The target is a thiamine pyrophosphate enzyme TPP-binding domain-containing protein from Acidobacteriota.

Target sequence: MTRAESIALALSLLGEGDIVVAADGAISREAYRALDRARTFYMLGSMGQVASIALGLAMTRPERIVALDGDGNLLMGFGGLAMVGGLKPANLYHLVLDNGCYATTGGQPALSRMVDLAAAATGAGYKWARRCLSGGDARAAIESWLAARGPALLDLEVTGEDPEPAPRVPMTPEEMATRARAALAVR

Starting nanobody sequence: QVQLQESGGGLVQPGGSLRLSCAASGFTDSDEIMSWVRQAPGEGREWVSRILWSGSVKYYADSVKGRFTIARDNVKNTLYLLMDSLKSDDTAVYYCARRTVDLKTIKIKDYWGQGTQVTVSS

Predicted structure:
């Protein structure tokens, strides 16, 4: 299953009240293409911050918080696992779209495959953490992840190519910030 | 071409039961998420229940948990909502919704039925 397909499947399970934080770059573009939602926040121009932003939301709000993260982005902000695991927000759901490749801005090929991110999350204090290999049942893994008590991390191995690259998210960082303030003021 | 048709609504006394049905036609994808959503007079839409792709994972709003049961029949391509212990504040139009993921376009699409009225009154 590709990254874009996995993102679409995960988003399809969410209700209007759920809050999504999507990593900058391809993850944000693919989330936008699949389904743009008032409560999806794209990290436009911000790298390594997905877990920290999601944690802040989870600690201050009762809604389910879903972090769409990449293995490269998570490794850049690896201390975020310790923060989430230590504070144990029950409403935080962390999806790592693990392609085993470095991010466009740089990274180390195969490092995410040498680091067991699910084991690291468990050691950090996550209540649920699992890895789903590319040959595994991604749909069942996503269902189990969202049914678990948080903080819950799914390291989902993604492979293959999408038929077409997702276009840029058609909003500026300022427009995104304005939308986020409005969406979080309601309910 | 794609159609969802709800049925089984009606008038019932408090404490009564109803079974809603949602017949689907024109769908070719088995990887669907199906939901019941209700709208009381003068109110916004309220999510009621959802059943995931496998049919084994089910979610309920707190307001209906323990009283309502969602089920699907893949042979008949029909979604059900079994409502027990009905209360006056369950009075609403109940909509069937079906969410598909088109894996070729990588887009999520939602389809809605026309609704069926449920009235709980003595």

Every structure and binding outcome described here is a computational prediction, with nothing measured.

What happens when the nanobody takes on Asp29Phe and Ile108Val (numbered sequentially along the chain)? Asp29 in CDR1 has no stable target contact, while Ile108 in CDR3 rests on the target's Ala8, Leu11, Ser12 and Leu35. Predicted affinity increases, making this the current lead. Phe29 also lacks a partner, and Val108 gives up Leu11 but keeps a backbone hydrogen bond to target Ala34. Elsewhere, the binder's Trp47 and Arg50 engage target Glu16. Either mutation could be responsible.

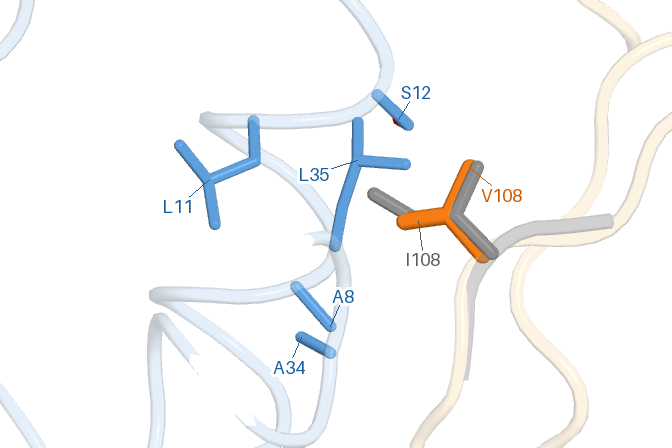
Ile108Val beside target Ala8, Leu11, Ser12, Ala34 and Leu35, with the old side chain gray, the new one orange and target residues blue. Dashes in these pictures mark polar contacts in a single prediction; the text counts only contacts that most of the models share.

How does Trp53Ala fare? This CDR2 tryptophan lies against the target's helical residues Leu9, Leu13, Arg139 and Glu143. Computed binding goes up, and the mutation stays. Alanine only grazes Arg139 and Glu143, and the binder's Asp31 loses its salt bridge to Arg139, so the contacts don't explain the gain.

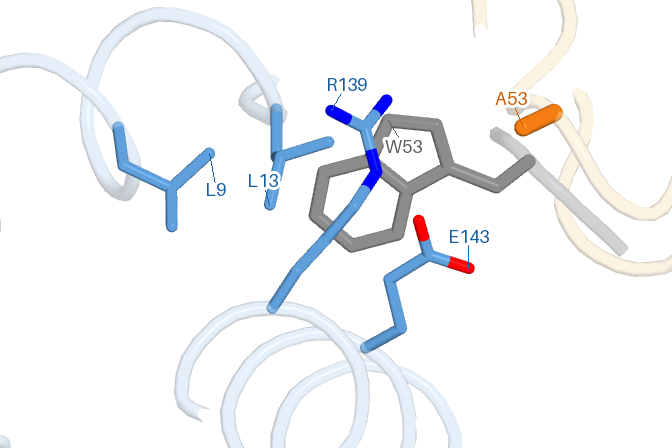
Trp53Ala with target Leu9, Leu13, Arg139 and Glu143.

What about Leu52Phe next door? The leucine touches target Leu13 and Glu143. The variant is a far poorer predicted binder than the current lead. Phe52 retains only Glu143, and the salt bridge from binder Arg50 to target Glu16 disappears. The larger ring may push its neighbors out of position.

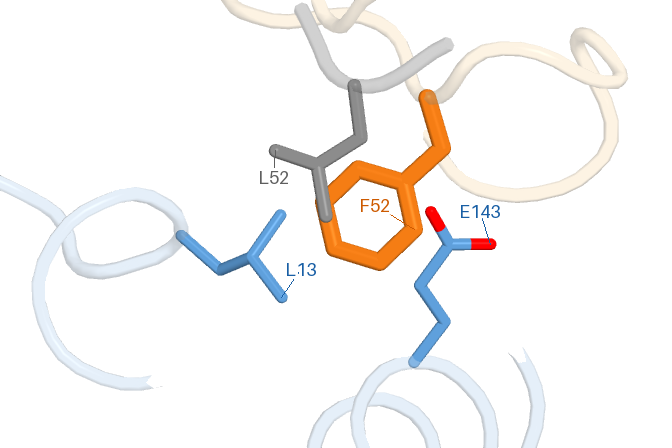
Leu52Phe with target Leu13 and Glu143.

What does Ile106Leu do in CDR3? Ile106 sits against target Ala4, Glu5, Arg33 and Asp162. Predicted affinity is about unchanged, so isoleucine stays. Leucine reaches only Glu5 and Arg33, suggesting that the other contacts contribute little.

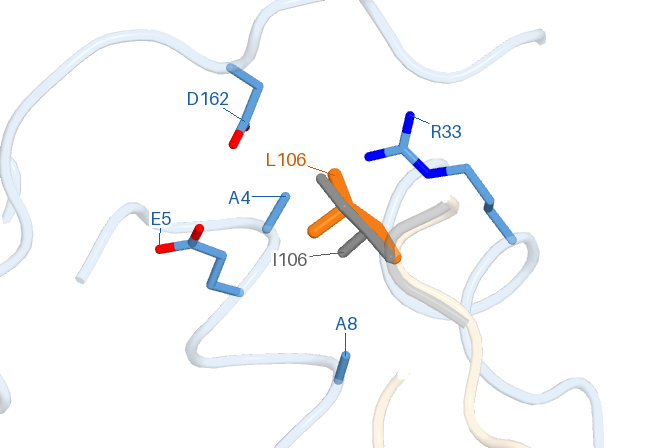
Ile106Leu among target Ala4, Glu5, Ala8, Arg33 and Asp162.

What if Leu52Phe comes with Ile33Ala? Ile33 in CDR1 touches target Ser12 and Leu13, sharing the latter with the binder's Leu52. The predicted effect is negative, and the pair is dropped. Ala33 just brushes Leu13, Phe52 meets target Leu13, Glu143 and Leu146, and binder Arg50 again loses its salt bridge. The penalty is milder than for Leu52Phe alone, perhaps because alanine leaves room for the ring.

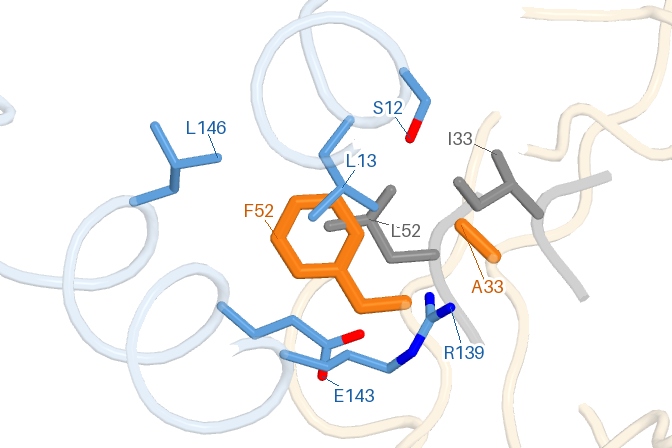
Leu52Phe and Ile33Ala with target Ser12, Leu13, Arg139, Glu143 and Leu146.

How does CDR3 respond to Thr105Tyr and Lys107Glu? Thr105 skims target Arg33, and Lys107 leans on it. Computed binding holds roughly level, and neither mutation is kept. The new residues meet Arg33 much as before. Glutamate forms no salt bridge with it, which may be why reversing the charge brings no evident benefit.

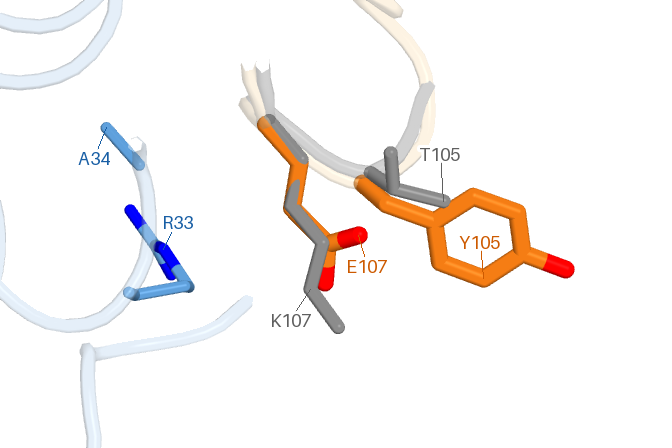
Lys107Glu and Thr105Tyr near target Arg33 and Ala34.

What follows from Tyr59Gln with Arg99Asn? Tyr59 in CDR2 covers target Leu13, Leu14, Gly15 and Arg64, hydrogen bonding to Arg64 and the Leu13 backbone. Arg99 in CDR3 touches target Ser12 and forms a salt bridge with Glu16. Predicted affinity decreases sharply, so the current lead stands. The variant cannot be placed reliably on the target, leaving its contacts unknown. Losing both an aromatic surface and a charge is a plausible cause.

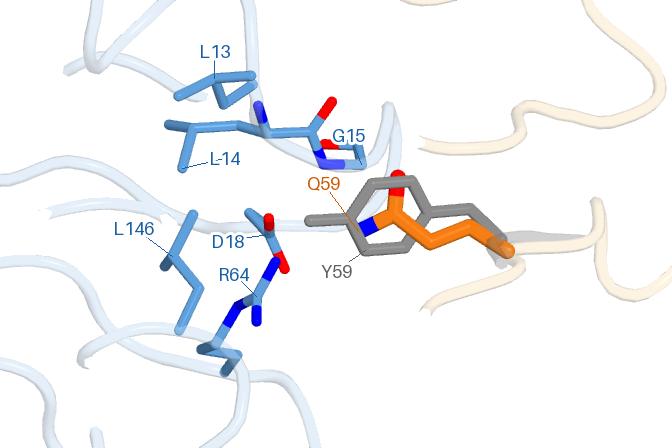
Tyr59Gln, laid onto the earlier design's pose, with target Leu13, Leu14, Gly15 and Arg64.

Where does Arg50Tyr take the design? This CDR2 arginine pairs with target Glu16 and hydrogen bonds to the Leu14 backbone in the same loop. Computed binding goes down steeply, and arginine stays. Tyrosine touches only target Gly15, while binder Tyr59 loses hold of target Leu13 and Leu14. A neutral ring seems a poor substitute for a charged hydrogen bond donor here.

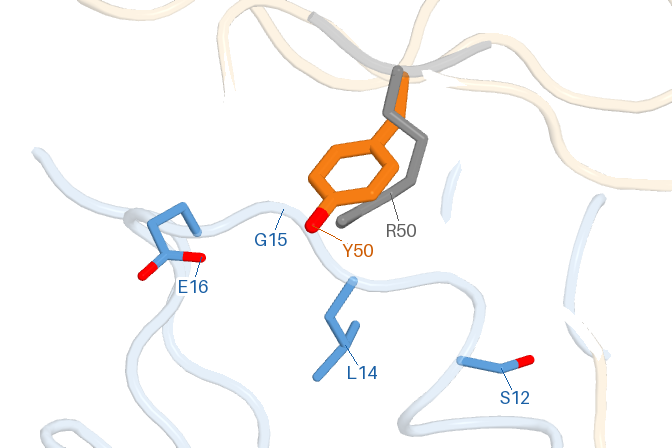
Arg50Tyr with target Ser12, Leu14, Gly15 and Glu16.

What is the effect of Ile33Pro? The isoleucine lies on target Ser12 and Leu13, at the end of a helix. The variant is a better predicted binder and becomes the current lead. Proline keeps only Leu13, while the backbone of binder Ala53 gains a hydrogen bond to target Glu143. The compact, rigid ring may help CDR2 settle against the target.

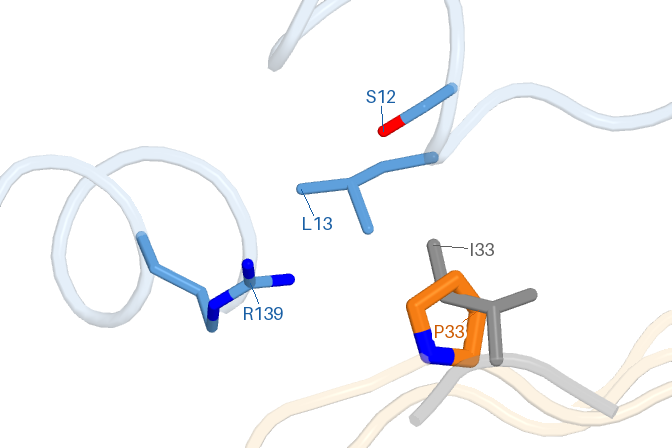
Ile33Pro with target Ser12, Leu13 and Arg139.

How does Leu52Asp compare? Leu52 still contacts target Leu13 and Glu143. The predicted effect is strongly negative, and the mutation is discarded. Aspartate finds no lasting contact, binder Ala53 and Ser54 lose their backbone hydrogen bonds to Glu143, and binder Arg50 loses its salt bridge. A carboxylate probably suits neither the greasy Leu13 nor the like-charged Glu143.

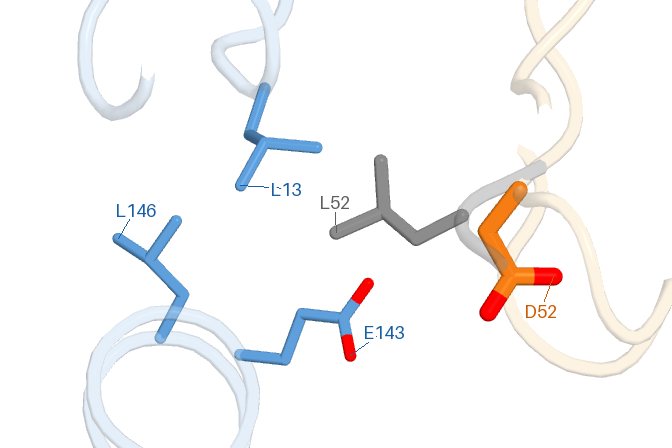
Leu52Asp with target Leu13, Glu143 and Leu146.

What comes of pairing Asp31Thr with Leu52Phe? Asp31 in CDR1 makes a backbone hydrogen bond to target Arg139, and Leu52 spans target Leu13 and Glu143. Predicted affinity decreases greatly, so neither is carried forward. Thr31 hardly reaches Arg139. Phe52 adds target Leu146, but the binder's Arg50, Ala53 and Ser54 lose the same bonds as in the previous trial. Its earlier result alone makes phenylalanine the likelier cause, though threonine may contribute.

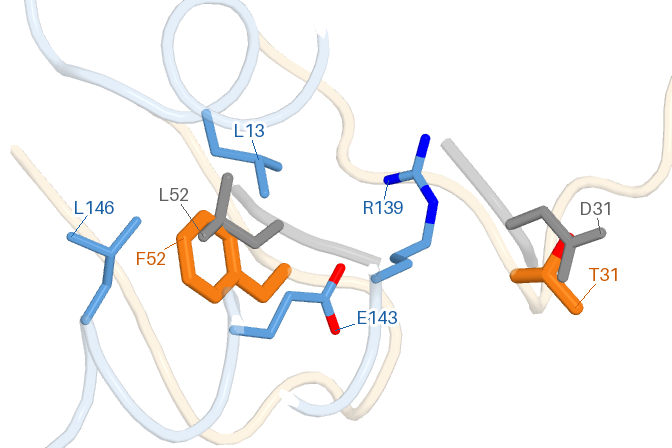
Leu52Phe and Asp31Thr with target Leu13, Arg139, Glu143 and Leu146.

And Arg99Met together with Ile106Trp? Arg99 engages target Ser12 and Glu16, while Ile106 meets target Ala4, Glu5, Arg33 and Asp162. This is a much poorer predicted binder and is set aside. Tryptophan trades Asp162 for target Ala8 and Ala34, methionine makes no consistent contact, and the binder's Trp47 contact and Arg50 salt bridge with Glu16 both vanish. Releasing Glu16 probably matters, but the trial cannot separate the two mutations.

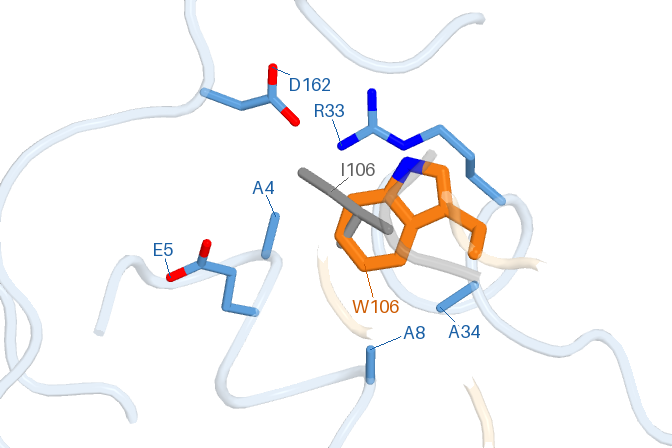
Ile106Trp among target Ala4, Glu5, Ala8, Arg33, Ala34 and Asp162.

What does Arg99Leu do by itself? The arginine rests on target Ser12 and pairs with Glu16. Computed binding goes down, leaving the current lead in place. Leucine preserves the Ser12 contact but cannot form the salt bridge, which suggests that the charge is useful.

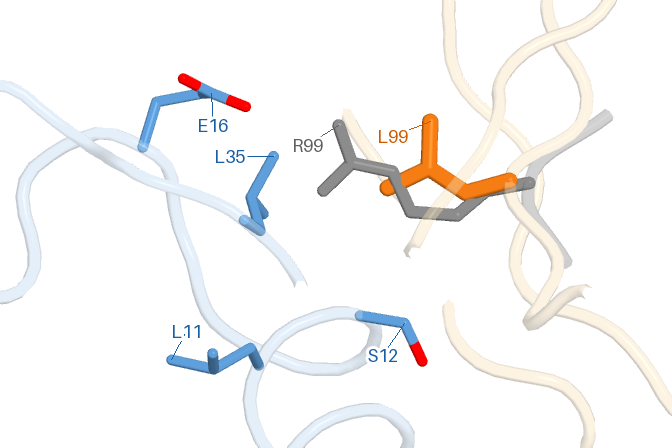
Arg99Leu with target Leu11, Ser12, Glu16 and Leu35.

How does Arg50Gly play out? Arg50 links to the target's Leu14 backbone and Glu16 side chain. Predicted affinity decreases by a wide margin, and glycine is not kept. It has no stable contact, and binder Tyr59 stops packing against target Leu13. As with tyrosine at this position, the disruption appears to spread to a neighbor.

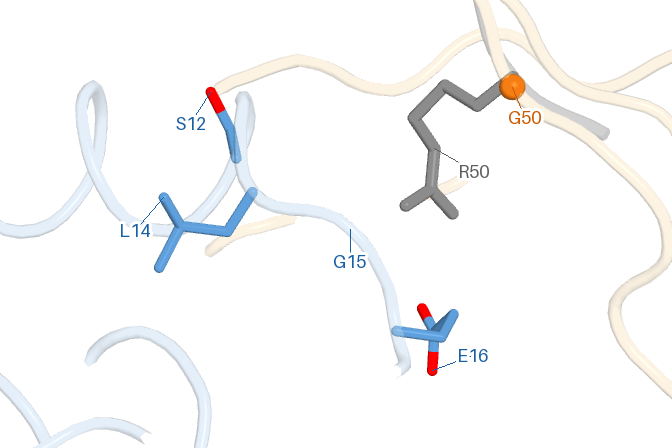
Arg50Gly with target Ser12, Leu14, Gly15 and Glu16.

What does Ile106Leu do now that the binder carries Pro33? Ile106 still touches target Ala4, Glu5, Arg33 and Asp162. The predicted effect is essentially neutral, and isoleucine remains. Leucine again keeps just Glu5 and Arg33, so this patch seems to accept either shape.

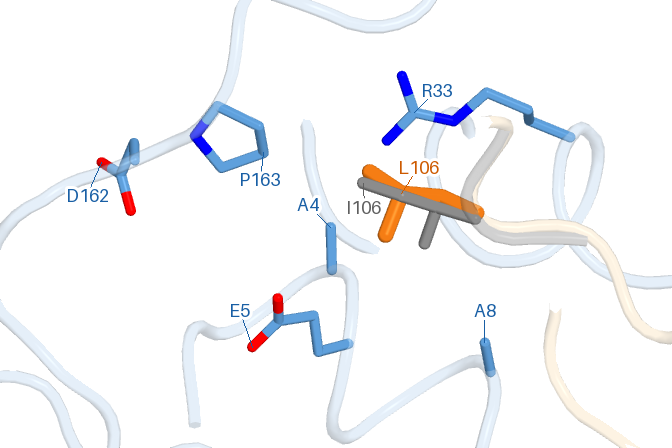
Ile106Leu among target Ala4, Glu5, Ala8, Arg33, Asp162 and Pro163.

What happens with Arg50Glu? The arginine donates a hydrogen bond to the target's Leu14 backbone and balances the charge of Glu16. Computed binding goes down heavily, and the mutation is rejected. Glutamate only brushes target Ser12, Leu14 and Gly15, and binder Tyr59 again loses its packing with target Leu13. Repulsion from Glu16 may contribute, but neutral replacements also fare badly, pointing to the loss of arginine itself.

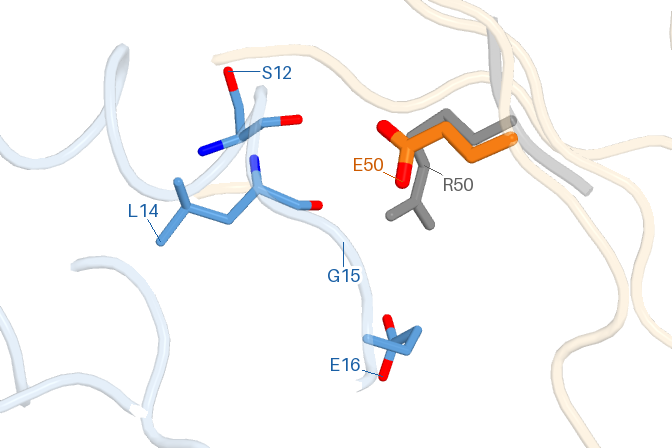
Arg50Glu with target Ser12, Leu14, Gly15 and Glu16.

The best design overall carries Asp29Phe, Ile33Pro, Trp53Ala and Ile108Val. It is a far better predicted binder than the start, with a confidently modelled interface.

Final sequence: QVQLQESGGGLVQPGGSLRLSCAASGFTFSDEPMSWVRQAPGEGREWVSRILASGSVKYYADSVKGRFTIARDNVKNTLYLLMDSLKSDDTAVYYCARRTVDLKTIKVKDYWGQGTQVTVSS

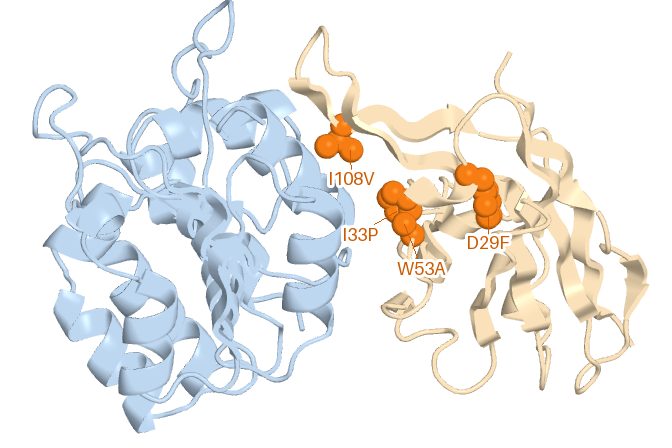
The final complex, with the target pale blue, the binder pale orange and side chains that differ from the start as orange spheres.

For this target, the predictions favor arginines at binder positions 50 and 99, both paired with target Glu16, and a medium-sized hydrophobic leucine at 52 against target Leu13. They prefer compact residues nearby, with proline at 33 and alanine at 53. The binder's Tyr59 and Val108 look worth keeping for their packing and hydrogen bonds, though neither is tested alone. Position 106 accepts isoleucine or leucine, and 105 and 107 tolerate the pair of changes tried. The changes to avoid are replacing either arginine, especially Arg50, and putting a bulky ring or a negative charge at 52.